Tuning an antibody against a Chryseobacterium peptidylprolyl isomerase

The target, a peptidylprolyl isomerase from Chryseobacterium or one domain of it: MKKLFLVLSLFAVSFAMAQNVTKVEIQNPAMDVATPIAKDKIELYNQSFSKFVSALKASDKNAVSGLISEKVKNLVNEKMIQTLSGGISFDRKTEVYLSGYQKLIDNQTYPAIQYKYEDDKQNPPRDLITVIFENDGKILGVKPDYSK

The starting antibody Fv: VH: QVQLQQSDAELVKPGASVKISCKASGYTSDDELIHWVKQKPEQGLEWIGYIILANGKTKYNEKFKGKATLTADKSSSTAYMQLNSLTSEDSAVYFCKMGDDFYWGQGTTLTVSS VL: DIVMTQSQKFMSTSLGNRVSVTCKASQNVGYQLAWFQQKPGQSPKTLIYSIRYRHSGVPDRFTGSGSGTDFTLTINNVQSEDLAEYFCQQRLWFPITFGGGTKLEIK

A model of the two together, with the target as the first chain:
Amino acid sequence: MKKLFLVLSLFAVSFAMAQNVTKVEIQNPAMDVATPIAKDKIELYNQSFSKFVSALKASDKNAVSGLISEKVKNLVNEKMIQTLSGGISFDRKTEVYLSGYQKLIDNQTYPAIQYKYEDDKQNPPRDLITVIFENDGKILGVKPDYSK
Amino acid sequence: QVQLQQSDAELVKPGASVKISCKASGYTSDDELIHWVKQKPEQGLEWIGYIILANGKTKYNEKFKGKATLTADKSSSTAYMQLNSLTSEDSAVYFCKMGDDFYWGQGTTLTVSS
Amino acid sequence: DIVMTQSQKFMSTSLGNRVSVTCKASQNVGYQLAWFQQKPGQSPKTLIYSIRYRHSGVPDRFTGSGSGTDFTLTINNVQSEDLAEYFCQQRLWFPITFGGGTKLEIK
Repeated sequence: MKKLFLVLSLFAVSFAMAQNVTKVEIQNPAMDVATPIAKDKIELYNQSFSKFVSALKASDKNAVSGLISEKVKNLVNEKMIQTLSGGISFDRKTEVYLSGYQKLIDNQTYPAIQYKYEDDKQNPPRDLITVIFENDGKILGVKPDYSK
Repeated sequence: QVQLQQSDAELVKPGASVKISCKASGYTSDDELIHWVKQKPEQGLEWIGYIILANGKTKYNEKFKGKATLTADKSSSTAYMQLNSLTSEDSAVYFCKMGDDFYWGQGTTLTVSS
Repeated sequence: DIVMTQSQKFMSTSLGNRVSVTCKASQNVGYQLAWFQQKPGQSPKTLIYSIRYRHSGVPDRFTGSGSGTDFTLTINNVQSEDLAEYFCQQRLWFPITFGGGTKLEIK
């Protein structure tokens, strides 16, 4: 069933290898930035991410779980919270760097925002946080990404 | 600019309770944590707990459960810490601190003396 | 609880020198490492957050570095107003914990 669809795309086989992966990872291809996210949706997603960071700061597993998509709620545990909290600078303000749509290993397309830190003067930014959302603003994935 | 104004120093008897206030202004986020920190002379800083002004949610250092009770009044932007069953070990300077805006209150000195 | 160790309790230096205050965490604390300055009779003031980022108004002679468990606050061109105690703090794991402090004396 899922193996049949994976065979149809040689370069996508590695992206579908994790059948039990309910966490959202950006595998490849790159985020599609040509299709803009509506302004009111950007605001919704920014609020969701802001609340998520606040829940991490408070180490509030229940608040984190309430902001996460049902598709990935089973991934909410102390290790996930530790990993994300260790990789995010809580006290630096973020701003939208890129926004658009990301196709995931479930072959669905989701709104995605890359945040940069406002005080990051580099181009491209030194540190990015990629967040993938459900259309309703629930979070499907959060990936801090550091350039060396 | 964020400002945290704490209530004045207290001199109290053993066994009493005291309520220390921390009034916040100039902050922009409802999600801000107000932390409370204890400092005794020649000792390090100890984290007591936090409260969220917007909803009154708290988290405590286990060491201070039963000793400290954190409350908040959103309408006045004021956090409170009540310390119960005071002993000489509670004599210290107590600070409030707002996490996101990096500001410390001026401190409230508590002296517990018989 | 995460133990934050500042192995040097006292440091003495001269104006214009460079000093380094060290802090070691008992476990990895990620980016959740801050430095505070406390002058005699005053409340602490935030110097550095997220390992290396200066709080507004902090002179650029203060720099933070390190990662994981080993962190350093460096004060270049030490000035007389730098007479203070310096604390590290972690907030990755609760309870939030502080280092024991390093008192800087200016000769």

The site includes two helical patches on the target, S54 to A58 and Q82 to G87, the loops that follow them, and nearby D119, R126, D127 and Y146. Numbering is sequential along each chain and follows no antibody scheme. All structures and binding outcomes here are computed predictions, not measurements. Each mutant is made from the current lead and compared with it.

What happens when the starting design takes heavy-chain Y50R, G99N and F102L with light-chain G30T? Y50 hydrogen-bonds to the backbone of target A58, F102 rests on target D91, and G99 and G30 graze target D91 and G86, respectively.

Result: The mutant ranks far worse. The model cannot place it reliably, so there are no new contacts to explain the drop.

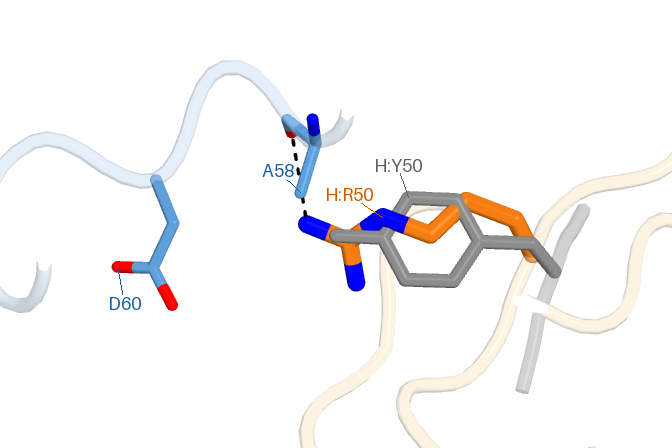
Heavy-chain Y50R near target A58 and D60, with the old side chain gray, the new one orange and target residues blue. Each close-up shows one of several predicted models, with close polar atoms joined by dashes; the text counts only contacts that most of the models share.

What does heavy-chain D100T do alone? The aspartate forms a salt bridge with target K57 but lies near the like charge of target D91.

Result: The prediction is about level, and the lead stays. Threonine only brushes D91, so losing an attraction and a repulsion may cancel out.

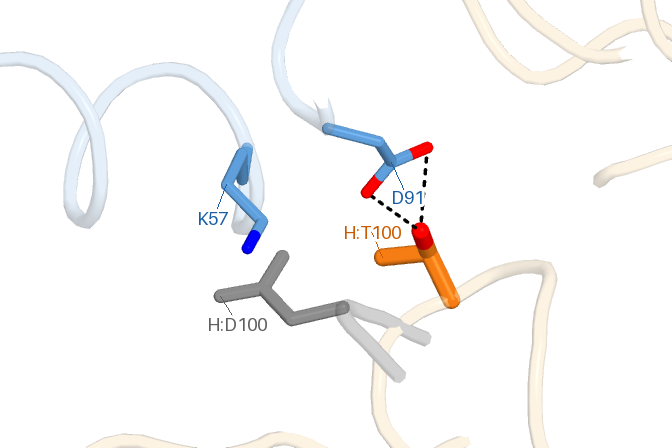
Heavy-chain D100T near target K57 and D91, with the old binder laid onto the new pose.

How does heavy-chain D31N fare with light-chain R52K, Y53D and R91L? D31 hydrogen-bonds to target S54 and Y53 to target R92. R52 sits near target R126, while R91 touches target F90 and pairs with target D91.

Result: The calculation strongly disfavors it and finds no dependable binding arrangement. Giving up both the tyrosine ring and the salt bridge may be too much.

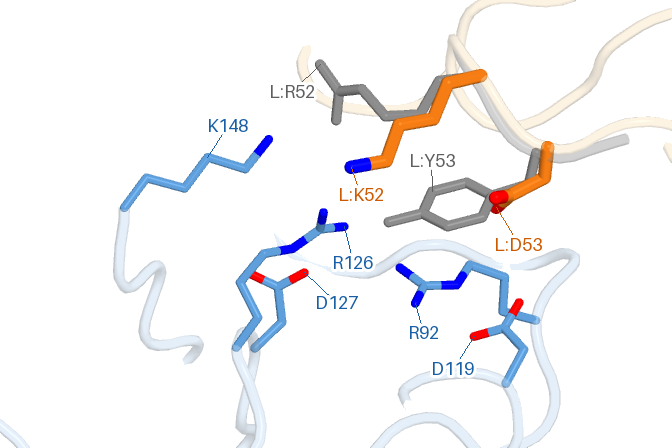
Light-chain Y53D and R52K near target R92, D119, R126 and D127.

What follows from light-chain W93I, in CDR-L3? The tryptophan lies against target Q82.

Result: The mutant comes out ahead in the prediction and becomes the current lead. Isoleucine keeps the Q82 contact, although light-chain L92 loses touch with target G86. A smaller hydrophobic side chain apparently fits this helix better, but the contacts do not show why.

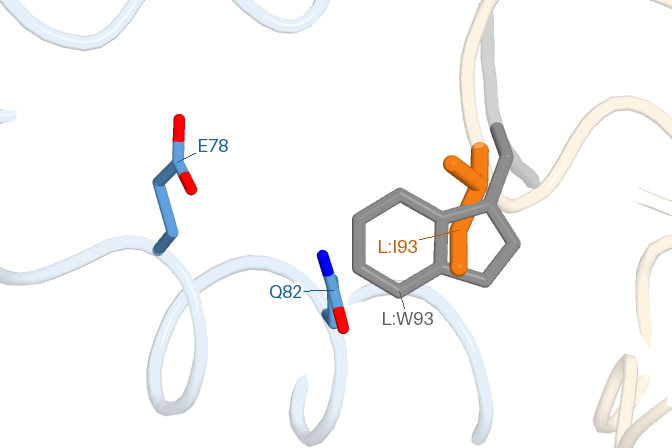
Light-chain W93I near target E78 and Q82.

What if heavy-chain D100T and F102H join light-chain L92V and F94Y? D100 pairs with target K57, and F102 meets target D91. L92 touches target Q82 and S85, and F94 covers target A58 and S59.

Result: The modelled interaction gets stronger, and all four mutations are carried forward. H102 and Y94 keep the old packing and add hydrogen bonds, to target D91 and the target K57 backbone respectively. V92 retains its neighbors, while T100 makes no lasting contact. Adding polar groups while keeping the rings is a plausible reason, though neither change is tested alone.

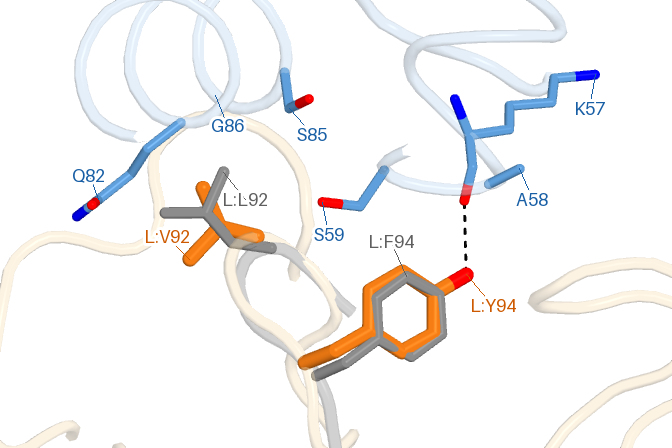
Light-chain F94Y and L92V near target K57, A58, S59, Q82 and S85.

Where does heavy-chain L33Y land with light-chain Y49G, Y53K and Y94T? L33 touches target K57 and A58, and Y49 lies against target D91 and R92. Y53 bonds to target R92, and Y94 to the target K57 backbone.

Result: It underperforms badly in silico, with no trustworthy complex. Removing three tyrosines probably strips packing from both ends of the site.

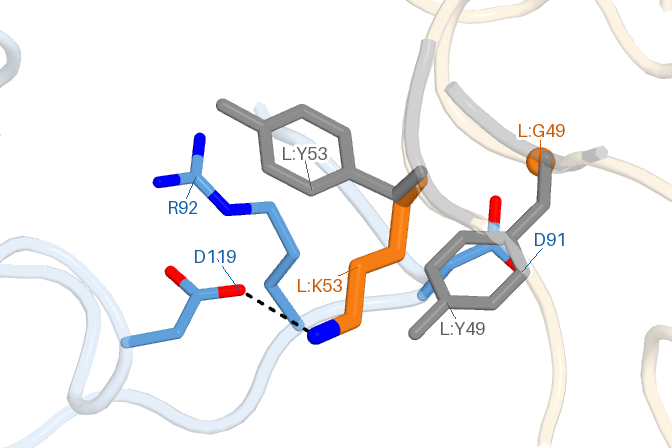
Light-chain Y53K and Y49G near target D91, R92 and D119.

What about heavy-chain D101S with light-chain N28K, Y53F and R91I? D101 is close to the like charge of target D91, and N28 has no stable contact. Y53 bonds to target R92, and R91 engages target F90 and D91.

Result: This mutant ranks worse. S101 gains a hydrogen bond to target D91 and K28 grazes the target, but F53 keeps only its packing and I91 loses contact. Light-chain R52 also nears the positive target R92. Together these polar changes may outweigh the new bond.

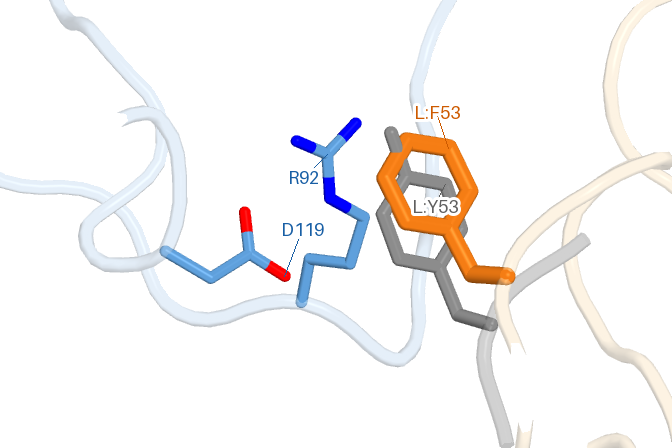
Light-chain Y53F near target R92 and D119.

How does the light chain respond to V29L, G30D, Y31K and Y49L? V29 and G30 skim target G86. Y31 bonds backbone to backbone with G86, hydrogen-bonds to target D127, and covers target G87 to S89 and Y146. Y49 meets target D91 and R92.

Result: The ranking hardly moves, and the lead is unchanged. K31 keeps the backbone bond and the Y146 contact, L49 only grazes D91, and light-chain Y53 loses its bond to R92. New packing by D30 on G86, and by light-chain Q32 on target G86, I88 and S89, may compensate.

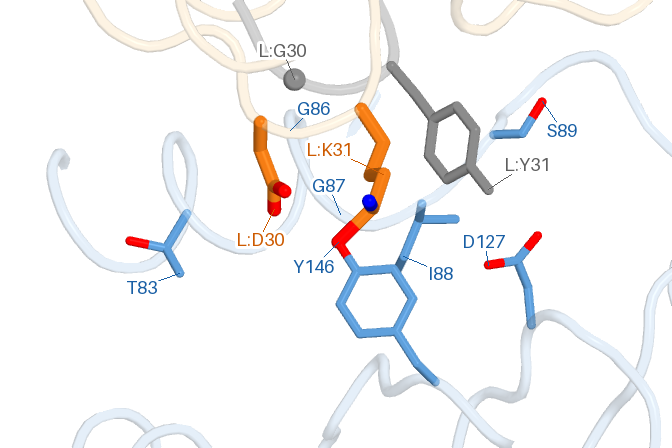
Light-chain Y31K and G30D near target G86 to S89, D127 and Y146.

What comes of light-chain N28L, G30T, Y31W and Y53T? N28 has no regular partner, G30 skims target G86, Y31 spans target G86 to S89, and Y53 both bonds to and rests on target R92.

Result: The modelled interaction gets weaker. W31 keeps broad contact and adds a bond to the target G87 backbone, T30 meets target G86 and Y146, and L28 stays free. T53, however, scarcely reaches R92, so the missing ring is a plausible cost.

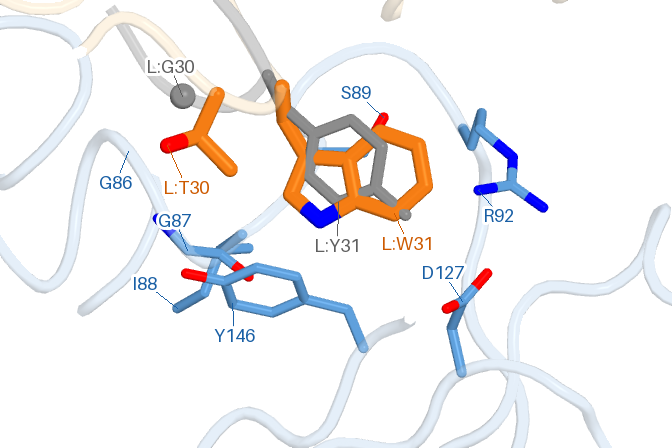
Light-chain Y31W and G30T near target G86 to S89, D127 and Y146.

How does heavy-chain Y50L combine with light-chain V29L, Y31V and Y49R? Y50 bonds to the target A58 backbone, V29 skims target G86, Y31 covers target G87 to S89, and Y49 touches target D91 and R92.

Result: The mutant falls far behind in the prediction. L50 loses contact and V31 covers less surface, although R49 bonds to the D91 backbone. Since the three light-chain positions tolerate other replacements, suspicion falls on heavy-chain Y50L.

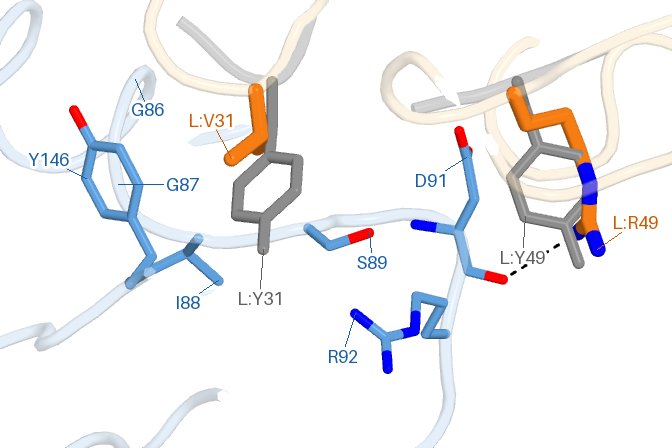
Light-chain Y31V and Y49R near target G86, S89, D91, R92 and Y146.

What is the effect of heavy-chain K57R with light-chain Y31W, L33F and R91G? The lysine forms a salt bridge with target D60. Y31 spans target G86 to S89, D127 and Y146, light-chain L33 has no lasting contact, and R91 engages target F90 and D91.

Result: It outperforms the current lead in silico and replaces it. R57 keeps the salt bridge, and W31 keeps the G86 backbone bond while covering G87 to S89 and D127. F33 and G91 make no stable contact, and light-chain Y53 gains target D119. The R91 salt bridge is evidently dispensable here, but no single mutation can be credited.

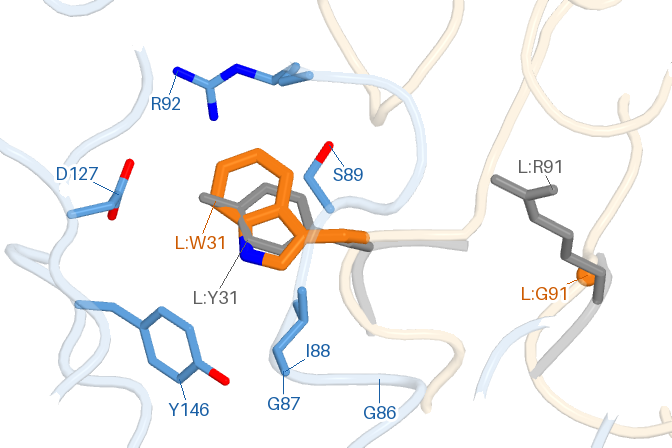
Light-chain Y31W and R91G near target G86 to S89 and D127.

What if heavy-chain I34M and T100D accompany light-chain W31R and Y94F? I34 has no steady partner, T100 and Y94 both hydrogen-bond to target K57, and W31 lies across target G87 to S89.

Result: The calculation disfavors this mutant, despite salt bridges from D100 to target K57 and from R31 to target D127. M34 stays out of contact. The lost tryptophan packing and tyrosine hydroxyl may matter more than the added charge pairs.

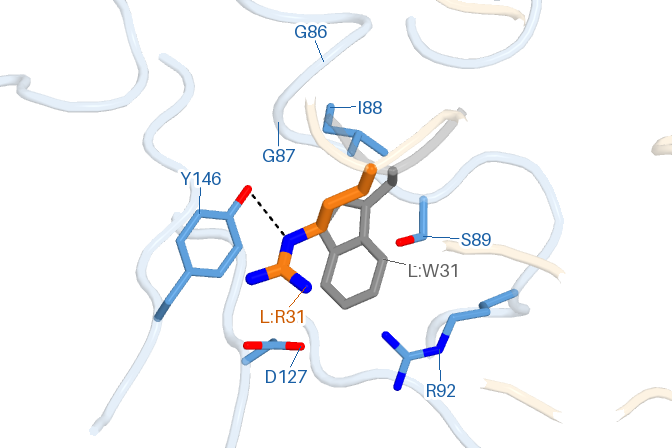
Light-chain W31R near target G86 to S89, D127 and Y146.

How do heavy-chain D31E and R57L fare with light-chain Q32V and Y94M? D31 bonds to target S54, and R57 pairs with target D60. Q32 bonds to the target backbone at S85 and I88, as Y94 does at K57.

Result: The mutant ranks far worse and yields no convincing complex. Three replacements are nonpolar and cannot make the old side-chain bonds, which likely contributes.

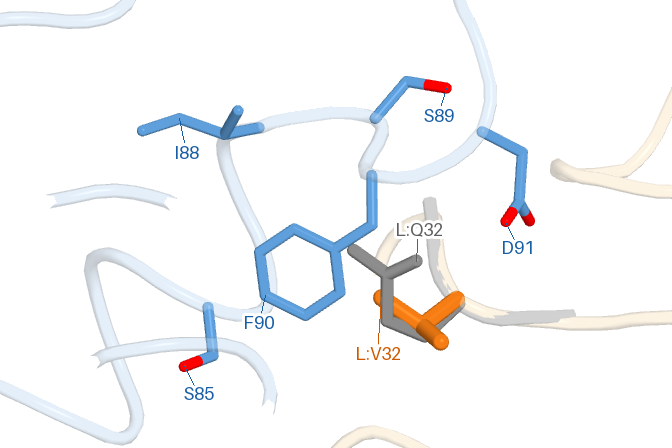
Light-chain Q32V near target S85, I88 and F90, with the mutant laid onto the earlier design's pose.

What does light-chain R52I do alone? In the current lead, this arginine lies near the positive target R92 and R126 and forms a salt bridge with target D127.

Result: It underperforms in silico. Isoleucine makes no lasting contact, which suggests that the salt bridge is worth more than relief from the like charges.

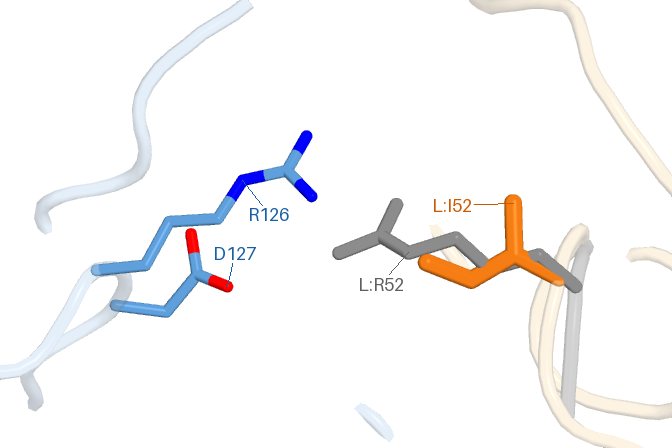
Light-chain R52I near target R126 and D127.

Where do heavy-chain Y50E and G99A land with light-chain Y53F and Y94R? Y50, Y53 and Y94 hydrogen-bond to target A58, R92 and K57, respectively, and G99 grazes target D91.

Result: The modelled interaction gets much weaker. E50 hardly reaches A58, and R94 keeps its backbone bond but no longer covers target A58 and S59. F53 loses its bond, while A99 still grazes D91. Losing both rings around A58 is a likely cause.

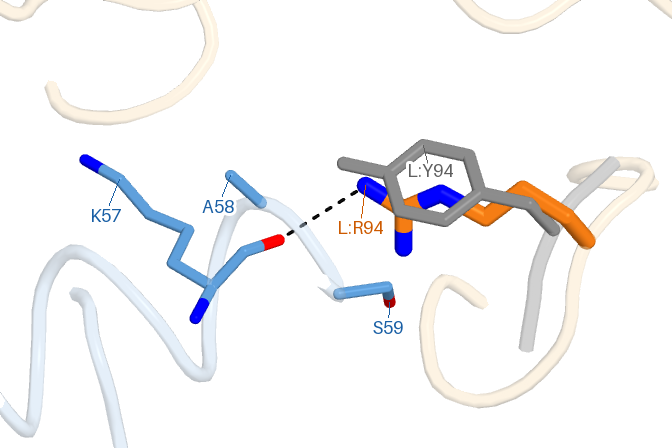
Light-chain Y94R near target K57, A58 and S59.

What follows from heavy-chain I52V and G99A with light-chain G30T and I93G? The first three positions lightly touch target A58, D91 and G86, respectively, and I93 rests on target Q82.

Result: It comes out far behind in the prediction, without a reliable placement. Lost Q82 packing or crowding where the glycines sit could be responsible.

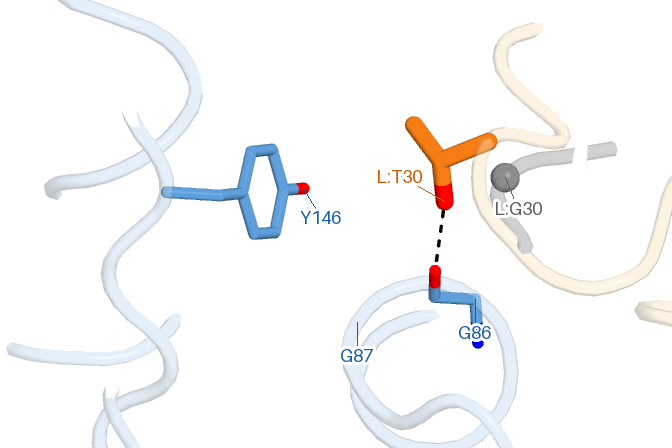
Light-chain G30T near target G86, G87 and Y146.

What about heavy-chain I52Y, R57F and G99A with light-chain Y94F? I52 grazes target A58, R57 pairs with target D60, G99 skims target D91, and Y94 bonds to the target K57 backbone.

Result: The mutant is strongly disfavored by the calculation. Y52 and F94 lie against A58 and A99 stays marginal, but the salt bridge and backbone bond are gone. Extra aromatic surface seems a poor substitute for them.

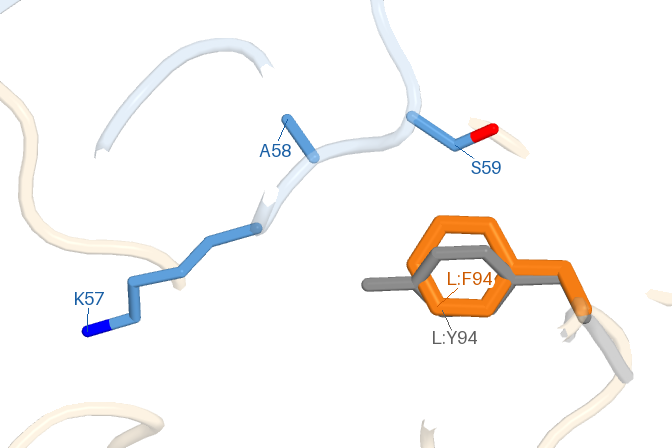
Light-chain Y94F near target K57, A58 and S59.

The best design overall ranks far better than the start and has a confidently predicted interface. It carries heavy-chain K57R, D100T and F102H, and light-chain Y31W, L33F, R91G, L92V, W93I and F94Y.

Its sequence: VH: QVQLQQSDAELVKPGASVKISCKASGYTSDDELIHWVKQKPEQGLEWIGYIILANGRTKYNEKFKGKATLTADKSSSTAYMQLNSLTSEDSAVYFCKMGTDHYWGQGTTLTVSS VL: DIVMTQSQKFMSTSLGNRVSVTCKASQNVGWQFAWFQQKPGQSPKTLIYSIRYRHSGVPDRFTGSGSGTDFTLTINNVQSEDLAEYFCQQGVIYPITFGGGTKLEIK

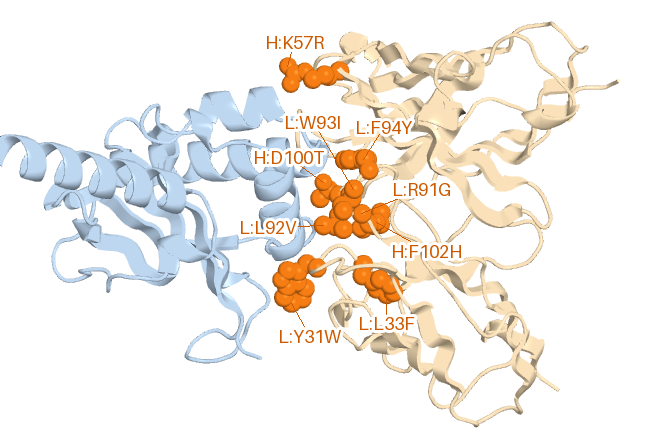
The final complex, with the target pale blue, the binder pale orange and side chains that differ from the start as orange spheres.

Around target K57 to D60, the predictions favor tyrosines at heavy-chain 50 and light-chain 94, which both pack and bond to the backbone, plus a positive side chain at heavy-chain 57. Along target Q82 to F90, they favor light-chain W31 for broad cover, Q32 for backbone bonds, and compact hydrophobic residues at 92 and 93. Near target D91, R92 and D127, they favor heavy-chain H102 as a hydrogen-bond partner, light-chain Y53 for packing and bonding, and light-chain R52 for its salt bridge.

The predictions argue against replacing those tyrosines, enlarging heavy-chain G99, or trading the salt bridges to target D60 and D127 for nonpolar side chains. Of these preferences, only those at light-chain 52 and 93 rest on single mutations; the rest are inferred from combinations.